# A nanobody against a Lactobacillaceae bacteriocin immunity protein

A methionine set between two glycines, near the end of a helix, is the most distinctive residue of this site on a bacteriocin immunity protein from Lactobacillaceae. All structures and outcomes here are computed predictions, untested by experiment.

Target sequence: MTKMEPSETLMQAIHTASQDEKVRSNSELMAILVKSAKQLKSTNNYHQVAADLNKSLQFWGMGHTDGPAAIDTLYQATINDTHGRAYQKLPTGLN

Starting nanobody: QVKLEESGGGSVQAGGSLRLSCAASGHISDNVIMGWFRQVPGKEREGVARIKRRNGLIWYADSVRDRFTISQDNAKNTVYLQMNSLKLEDTAIYYCTLTKLNGIFSRLAGYVWGQGTQVTVSS

A model of the two together, with the target as the first chain:
């Protein structure tokens, strides 16, 4: 039978990003990752966790003119692990 | 080739307000961020407020949060910075900026900068 483990894929992406030296040394980024990992363990709604993480990463990126490439990779995982556009939420709100 | 035209700077007493405008000439894609940096002479430029054209996501520096408001009028390719409750430390040259996103970061490559407008806050 097909093994479909989207929450495990997202968790692996979070762990991979957290192993990056520049990410580990950045307390704001680590706080974002830890929060998302906790949420993923506490809920089976991985779409919501991916959407919240996506928003947090975009916001962090808006405030920084440079940052770890590992965070760009994680950002892409928050989009791609939803099996295409049908799982994407409406654009995040303005604020 | 995009050009940025800034307006609205000037002098104001502490506690006062100013509104900056920045119009982009030429075609701009919706995958850009517009906003302002500021620079006090002898110090590094710092980001003030930024807005992503495509979805309106906004960022503010902590020092201006709740006092400054950025907004956009995409039909006019213009962003506005409403600056309220101005403080002496807000005195700086304010530069309008436009950049294309590269990933999620507003990286320095490809920044277009305005000529700058002086904001002076006095007691």
């Amino acid at each position: 039978m097909t093994k479909m483990e989207p929450s495990e894929t997202l968790m692996q992406a979070i762990h991979t990003a957290s192993q990056d030296e520049k990410v580990r040394s950045n307390s704001e980024l680590m706080a974002i990752l830890v929060k998302s990992a906790k949420q993923l363990k506490s809920t089976n709604n991985y779409h919501q966790v991916a959407a919240d993480l996506n928003k947090s990463l975009q916001f962090w990126g808006m405030g920084h003119t440079d940052g770890p490439a590992a965070i760009d990779t994680l950002y892409q995982a928050t989009i791609n692990d939803t099996h295409g556009r049908a799982y994407q939420k409406l654009p995040t709100g303005l604020n | 080739q995009v050009k940025l035209e800034e307006s609205g700077g000037g002098s104001v007493q502490a506690g006062g307000s100013l509104r900056l405008s920045c119009a982009a000439s030429g075609h701009i894609s919706d995958n850009v961020i517009m906003g302002w940096f500021r620079q006090v002479p002898g110090k590094e430029r710092e980001g003030v407020a930024r807005i992503k054209r495509r979805n309106g996501l906004i960022w503010y520096a902590d020092s201006v949060r709740d006092r400054f408001t950025i907004s956009q009028d995409n039909a006019k390719n213009t962003v506005y910075l409403q600056m309220n409750s101005l403080k002496l430390e807000d005195t700086a040259i304010y530069y309008c900026t436009l950049t294309k996103l590269n990933g999620i970061f507003s990286r320095l490559a490809g920044y277009v900068w305005g000529q700058g407008t002086q904001v002076t806050v006095s007691s």

Numbering is sequential along each chain and follows no antibody scheme. Substitutions are always in the nanobody, and each variant is compared with the parent, the best design up to that point.

## The CDR2 and CDR3 loops

L108M, in CDR3, is predicted to leave binding about the same. Methionine is a more flexible hydrophobe than leucine, but neither design settles reliably on the target, so no contacts can be compared. The starting sequence remains the parent.

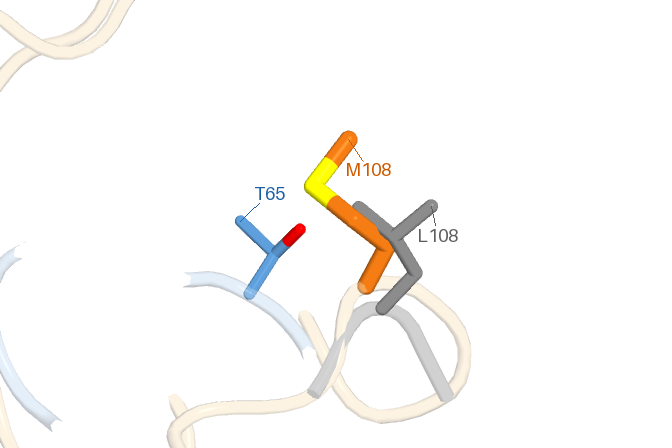
L108M near target T65, with the old side chain in gray, the new one in orange and the target in blue. Only one of the repeated predictions is pictured each time, with dashes for its possible hydrogen bonds; the text counts only contacts that most of the models share.

I51P/G103S/I104F is predicted to bind more weakly and is dropped. Proline could disturb the strand leading into CDR2, while the other substitutions add bulk to CDR3. With both placements uncertain, the cause is unknown.

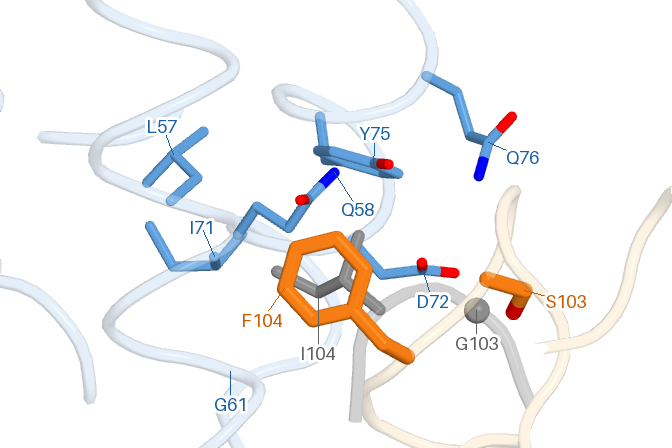
G103S and I104F near target Q58, G61 and Y75.

G56L/F105Y/S106D is also expected to bind more weakly. It replaces a flexible CDR2 glycine and makes CDR3 more polar, but again there is no dependable pose to explain the result. The parent stays.

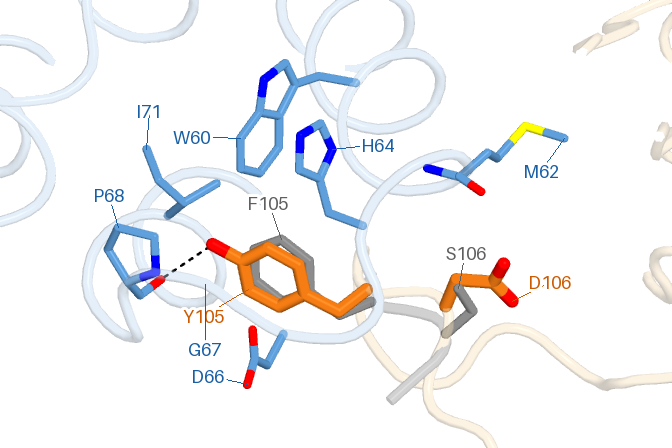
F105Y and S106D near target W60, D66 and I71.

L101E, in CDR3, is predicted to bind more tightly and becomes the parent. The nanobody now has a defined position, in which E101 makes a backbone hydrogen bond to target Y75. Such a bond does not require glutamate, so the contact alone does not explain the gain. A charged side chain may simply suit this spot better than leucine.

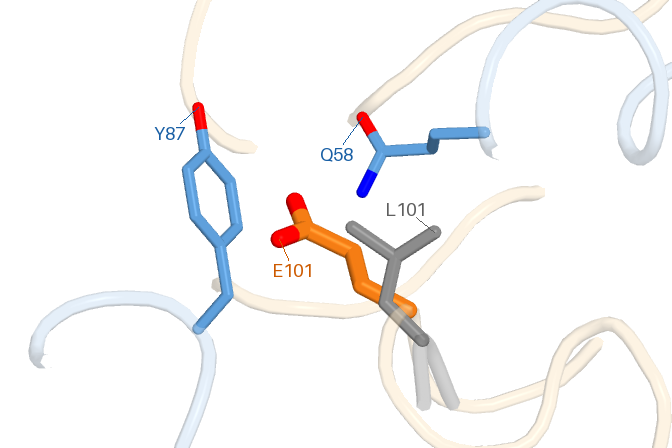
L101E with target Q58 and Y87, the old binder laid onto the new pose.

## The target helices around M62 and Q76

R50Y/L57Y/L108F is predicted to bind far more weakly and is discarded. In the parent's CDR2, R50 lies against target M62 and hydrogen-bonds to its backbone, and L57 grazes the same residue. L108 has no stable partner. The variant has no reliable pose, possibly because tyrosine cannot reproduce arginine's reach and bonding.

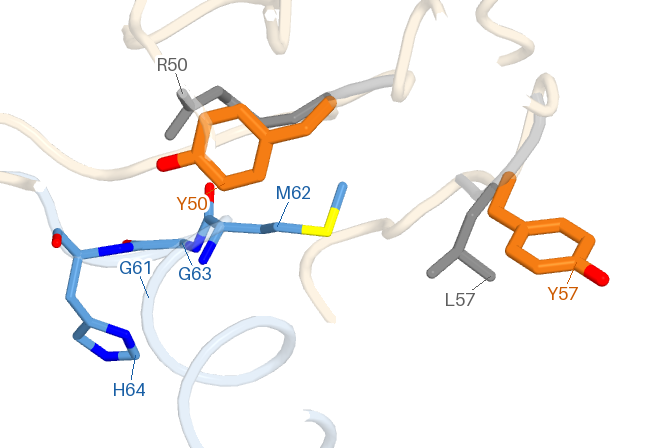
R50Y and L57Y near target G61 to H64, the variant laid onto the earlier pose.

For D30S/K52L/E101P, predicted binding is much weaker, and the parent stays. D30 in CDR1 has no lasting contact, but K52 in CDR2 hydrogen-bonds to target Q58 and E101 to target Y75. Leucine has no polar tip, and proline constrains the backbone and lacks its amide hydrogen. Either might explain why the placement becomes uncertain.

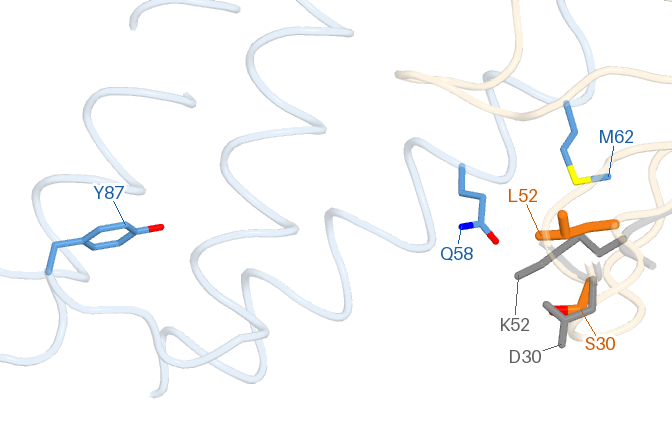
K52L and D30S with target Q58, M62 and Y87.

L57N/I58F/N102Y is likewise expected to bind far more weakly and is set aside. Nanobody L57 and I58 only brush target M62 and F59, respectively. N102 in CDR3 does more, making a backbone hydrogen bond to target Q76 and resting on target I79. A large ring may not fit there, though no trustworthy pose remains to show it.

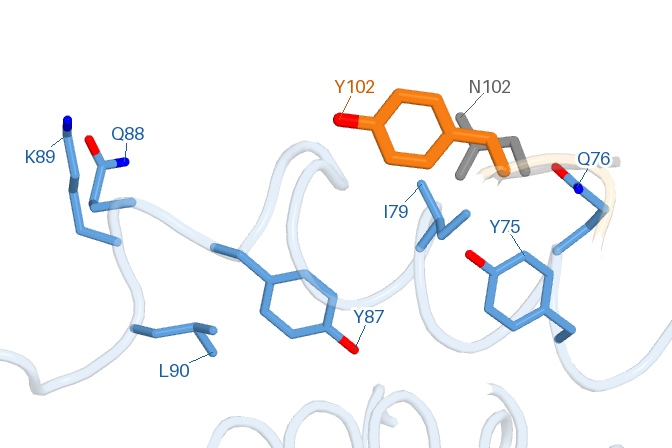
N102Y near target Q76, I79 and Y87.

## The target surface from W60 to Y75

F105R/R107Y/L108T, all in CDR3, is predicted to bind much more weakly and is not kept. The parent's F105 nestles among target L57, W60, G61, I71, D72 and Y75, whereas R107 only skims the target loop from T65 to A69. Putting a charge into the largely nonpolar seat of F105 is a plausible reason that the pose dissolves.

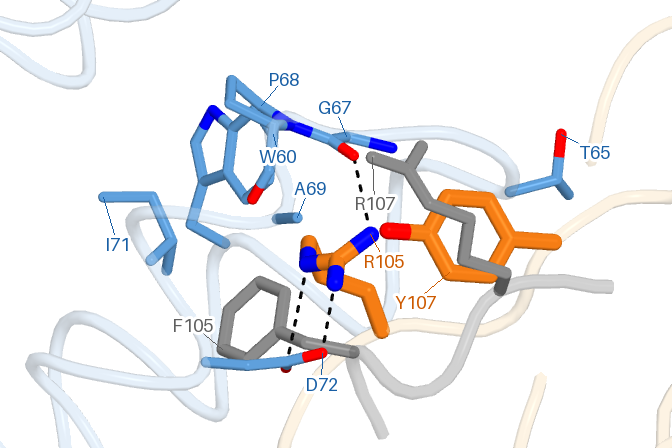
F105R and R107Y near target W60, T65, I71 and D72.

I33V, in CDR1, gives far weaker predicted binding, so isoleucine stays. I33 presses against target M62, and with valine the nanobody cannot be placed reliably. The extra carbon of isoleucine may be needed to reach the methionine.

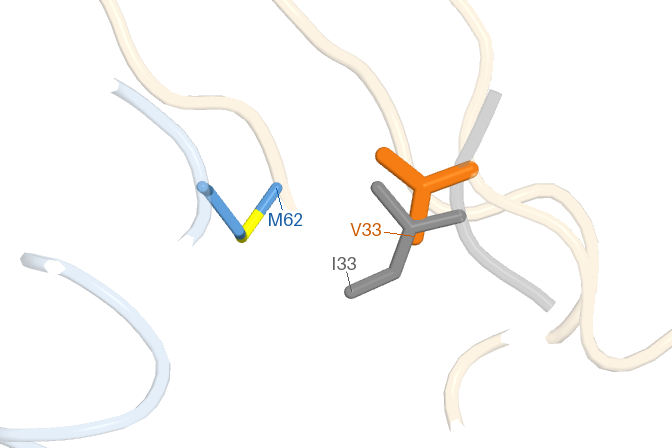
I33V beside target M62.

S106K is predicted to bind much more weakly too, and is dropped. This CDR3 serine has no persistent contact in the parent, so the contacts do not explain why the pose is lost. A long, charged side chain might disturb the loop next to F105.

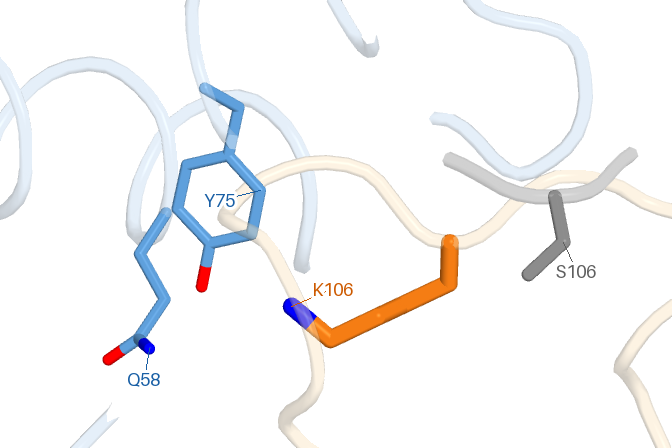
S106K with target Q58 and Y75, the variant laid onto the earlier pose.

With I104V, the nanobody is expected to bind far more weakly, and the parent is unchanged. I104 in CDR3 covers target G61, M62 and Y75. Valine offers less nonpolar surface and leaves no defined pose, suggesting that this particular parent depends on the fuller contact.

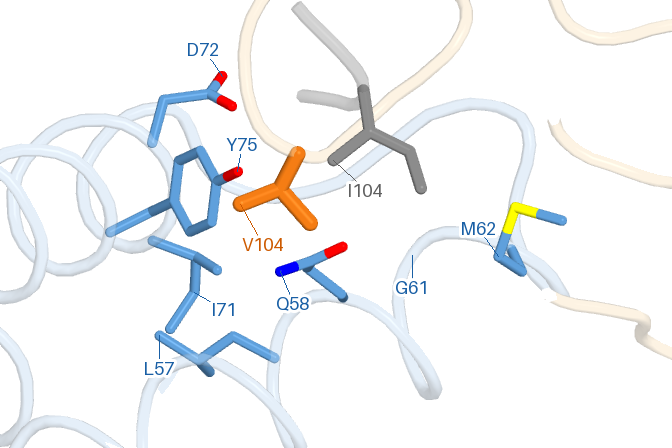
I104V near target G61, M62 and Y75.

## Target Q58 and the T65 loop

K52F/G56S/K100H is predicted to bind far more tightly and becomes the parent. In CDR2, F52 trades lysine's hydrogen bond with target Q58 for contact through its ring. Neither position 56 in CDR2 nor position 100 in CDR3 has a steady partner before or after.

The pose shifts, so that nanobody R54 hydrogen-bonds to target H83 and nanobody L57 settles against target K55 and Q58. Meanwhile, N102 leaves target I79 and F105 leaves target L57. A ring lying over the glutamine could favor this arrangement, but no substitution can be credited alone.

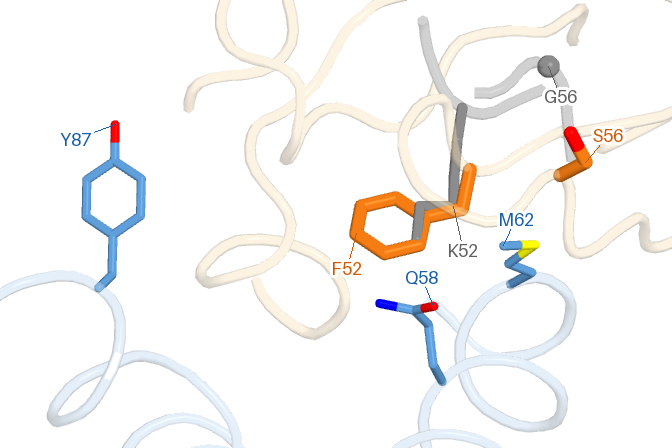
K52F and G56S with target Q58, M62 and Y87.

N31T/S106G/Y111F is predicted to bind much more weakly and is discarded. Light contacts disappear between CDR1 position 31 and target H83, and between CDR3 position 111 and target T65. G106 grazes target H64 to D66, where serine grazed only T65.

In the shifted pose, nanobody N55 gains a hydrogen bond to target Q58, and E101 swaps its backbone bond to target Y75 for a side-chain bond and closer contact. Both R54 and E101 lose their bonds to target H83, which may outweigh those gains.

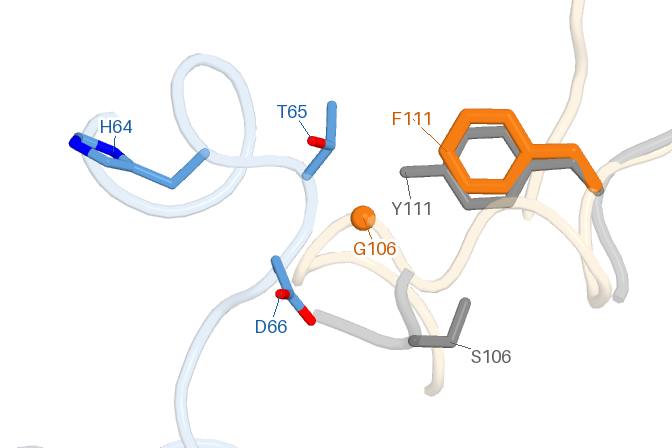
S106G and Y111F near target H64, T65 and D66, the old binder laid onto the new pose.

Predicted binding is also far weaker for R50T/I58L/I104F, and the parent stays. Threonine is probably too short for the bond from R50 to the backbone of target M62. Phenylalanine may crowd the space where I104 meets target Q58, G61, M62 and Y75, while I58 has only a faint contact with target F59 to lose. The variant has no dependable pose to distinguish these explanations.

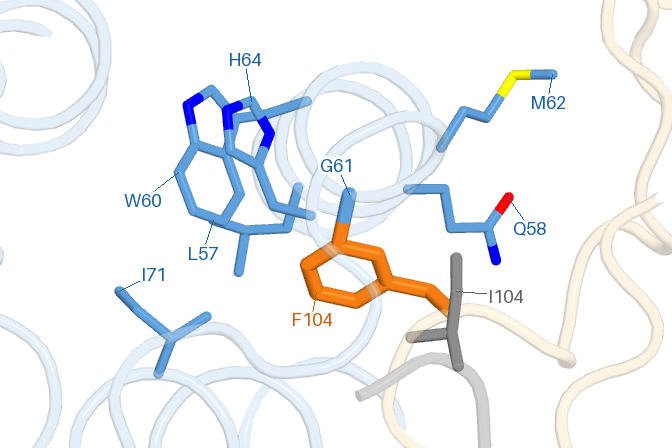
I104F near target Q58, G61 and M62.

## CDR3 along the Y75 helix

I58L/F105I/L108N is expected to bind much more weakly and is not carried forward. I105 still meets target I71, D72 and Y75 and picks up target L57, but loses the ring's contacts with target W60, G61 and G67. Positions 58 and 108 let go of target F59 and T65, respectively.

As the pose moves, S106 gains a backbone bond to target D72 and Y111 leans on target T65, but the bond from R54 to target H83 and the backbone bond from E101 to target Y75 are lost. Isoleucine may fill the aromatic seat too poorly to hold the loop in place.

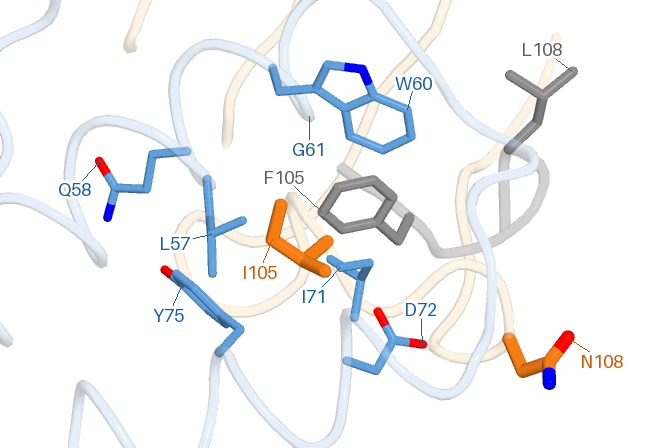
F105I and L108N with target W60, G61, I71 and Y75.

D30S/F52R/E101L is predicted to bind far more weakly and is dropped. Position 30 stays clear of the target, and R52 hydrogen-bonds to target Q58 and touches target M62. L101, however, keeps none of glutamate's contacts with target Y75, I79 and H83. The shifted pose also separates nanobody R54, L57 and W59 from target H83, K55 and F59, respectively. This fits the earlier preference for glutamate at 101, although losing the F52 ring may contribute.

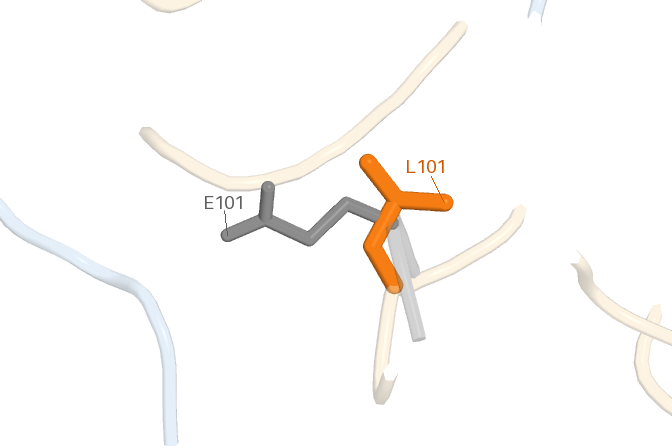
E101L, the old binder laid onto the new pose, with no target residue close enough to draw.

I104V, made on the current parent, is predicted to bind more tightly and is kept. Valine retains target G61 and Y75 but gives up target Q58 and M62, and nanobody R107 loses a salt bridge with target D66. These losses do not explain the gain. The same substitution had the opposite effect before K52F/G56S/K100H, so the preferred size here appears to depend on the surrounding residues and pose.

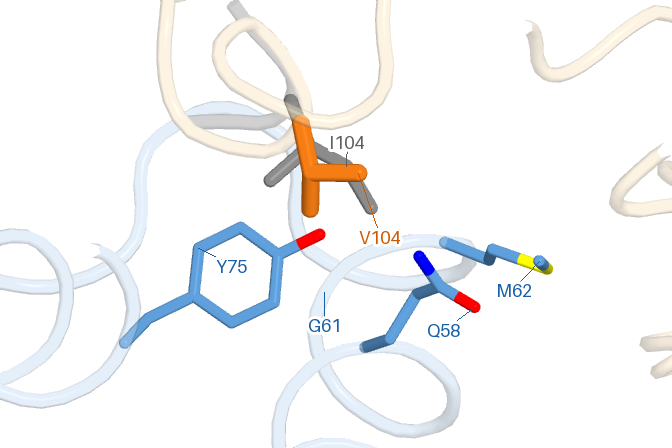
I104V near target Q58, G61, M62 and Y75.

## The whole interface

The best design overall carries K52F/G56S/K100H/L101E/I104V. It is predicted to bind far more tightly than the start, with a confidently modelled interface.

Final nanobody: QVKLEESGGGSVQAGGSLRLSCAASGHISDNVIMGWFRQVPGKEREGVARIFRRNSLIWYADSVRDRFTISQDNAKNTVYLQMNSLKLEDTAIYYCTLTHENGVFSRLAGYVWGQGTQVTVSS

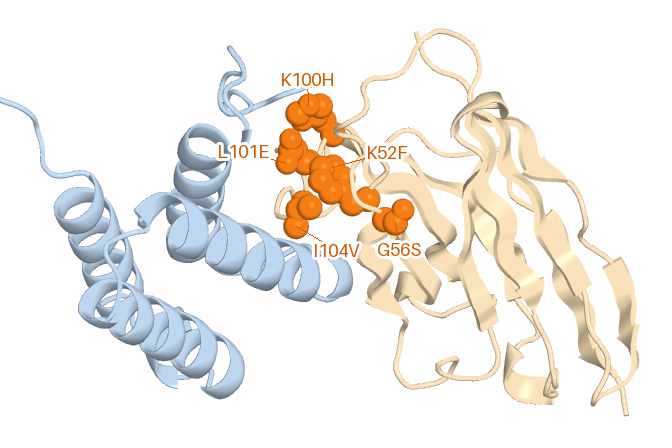
The final complex, with the target in pale blue, the binder in pale orange and side chains that differ from the start as orange spheres.

The predictions favor surrounding target M62 with nanobody I33, L57 and W59, while the long, polar R50 bonds to its backbone. Nearby, they favor the F52 ring against target Q58 and R54 hydrogen-bonded to target H83.

In CDR3, they favor an aromatic F105 among target W60, G61, I71 and Y75, beside a branched aliphatic residue at 104, which is valine in the final context. Polar residues line the adjoining surface: E101 meets target Y75 and I79, N102 bonds to target Q76, and H100 rests on target Y87. The backbones of S106 and R107 pair with that of target T65, which nanobody L108 and framework F37 also contact.

Single substitutions argue against valine at 33, lysine at 106 and leucine at 101, at least in the parents tested. Combined variants suggest, less firmly, avoiding replacement of R50, loss of the ring at 105, and bulky aromatics at 102 or 104.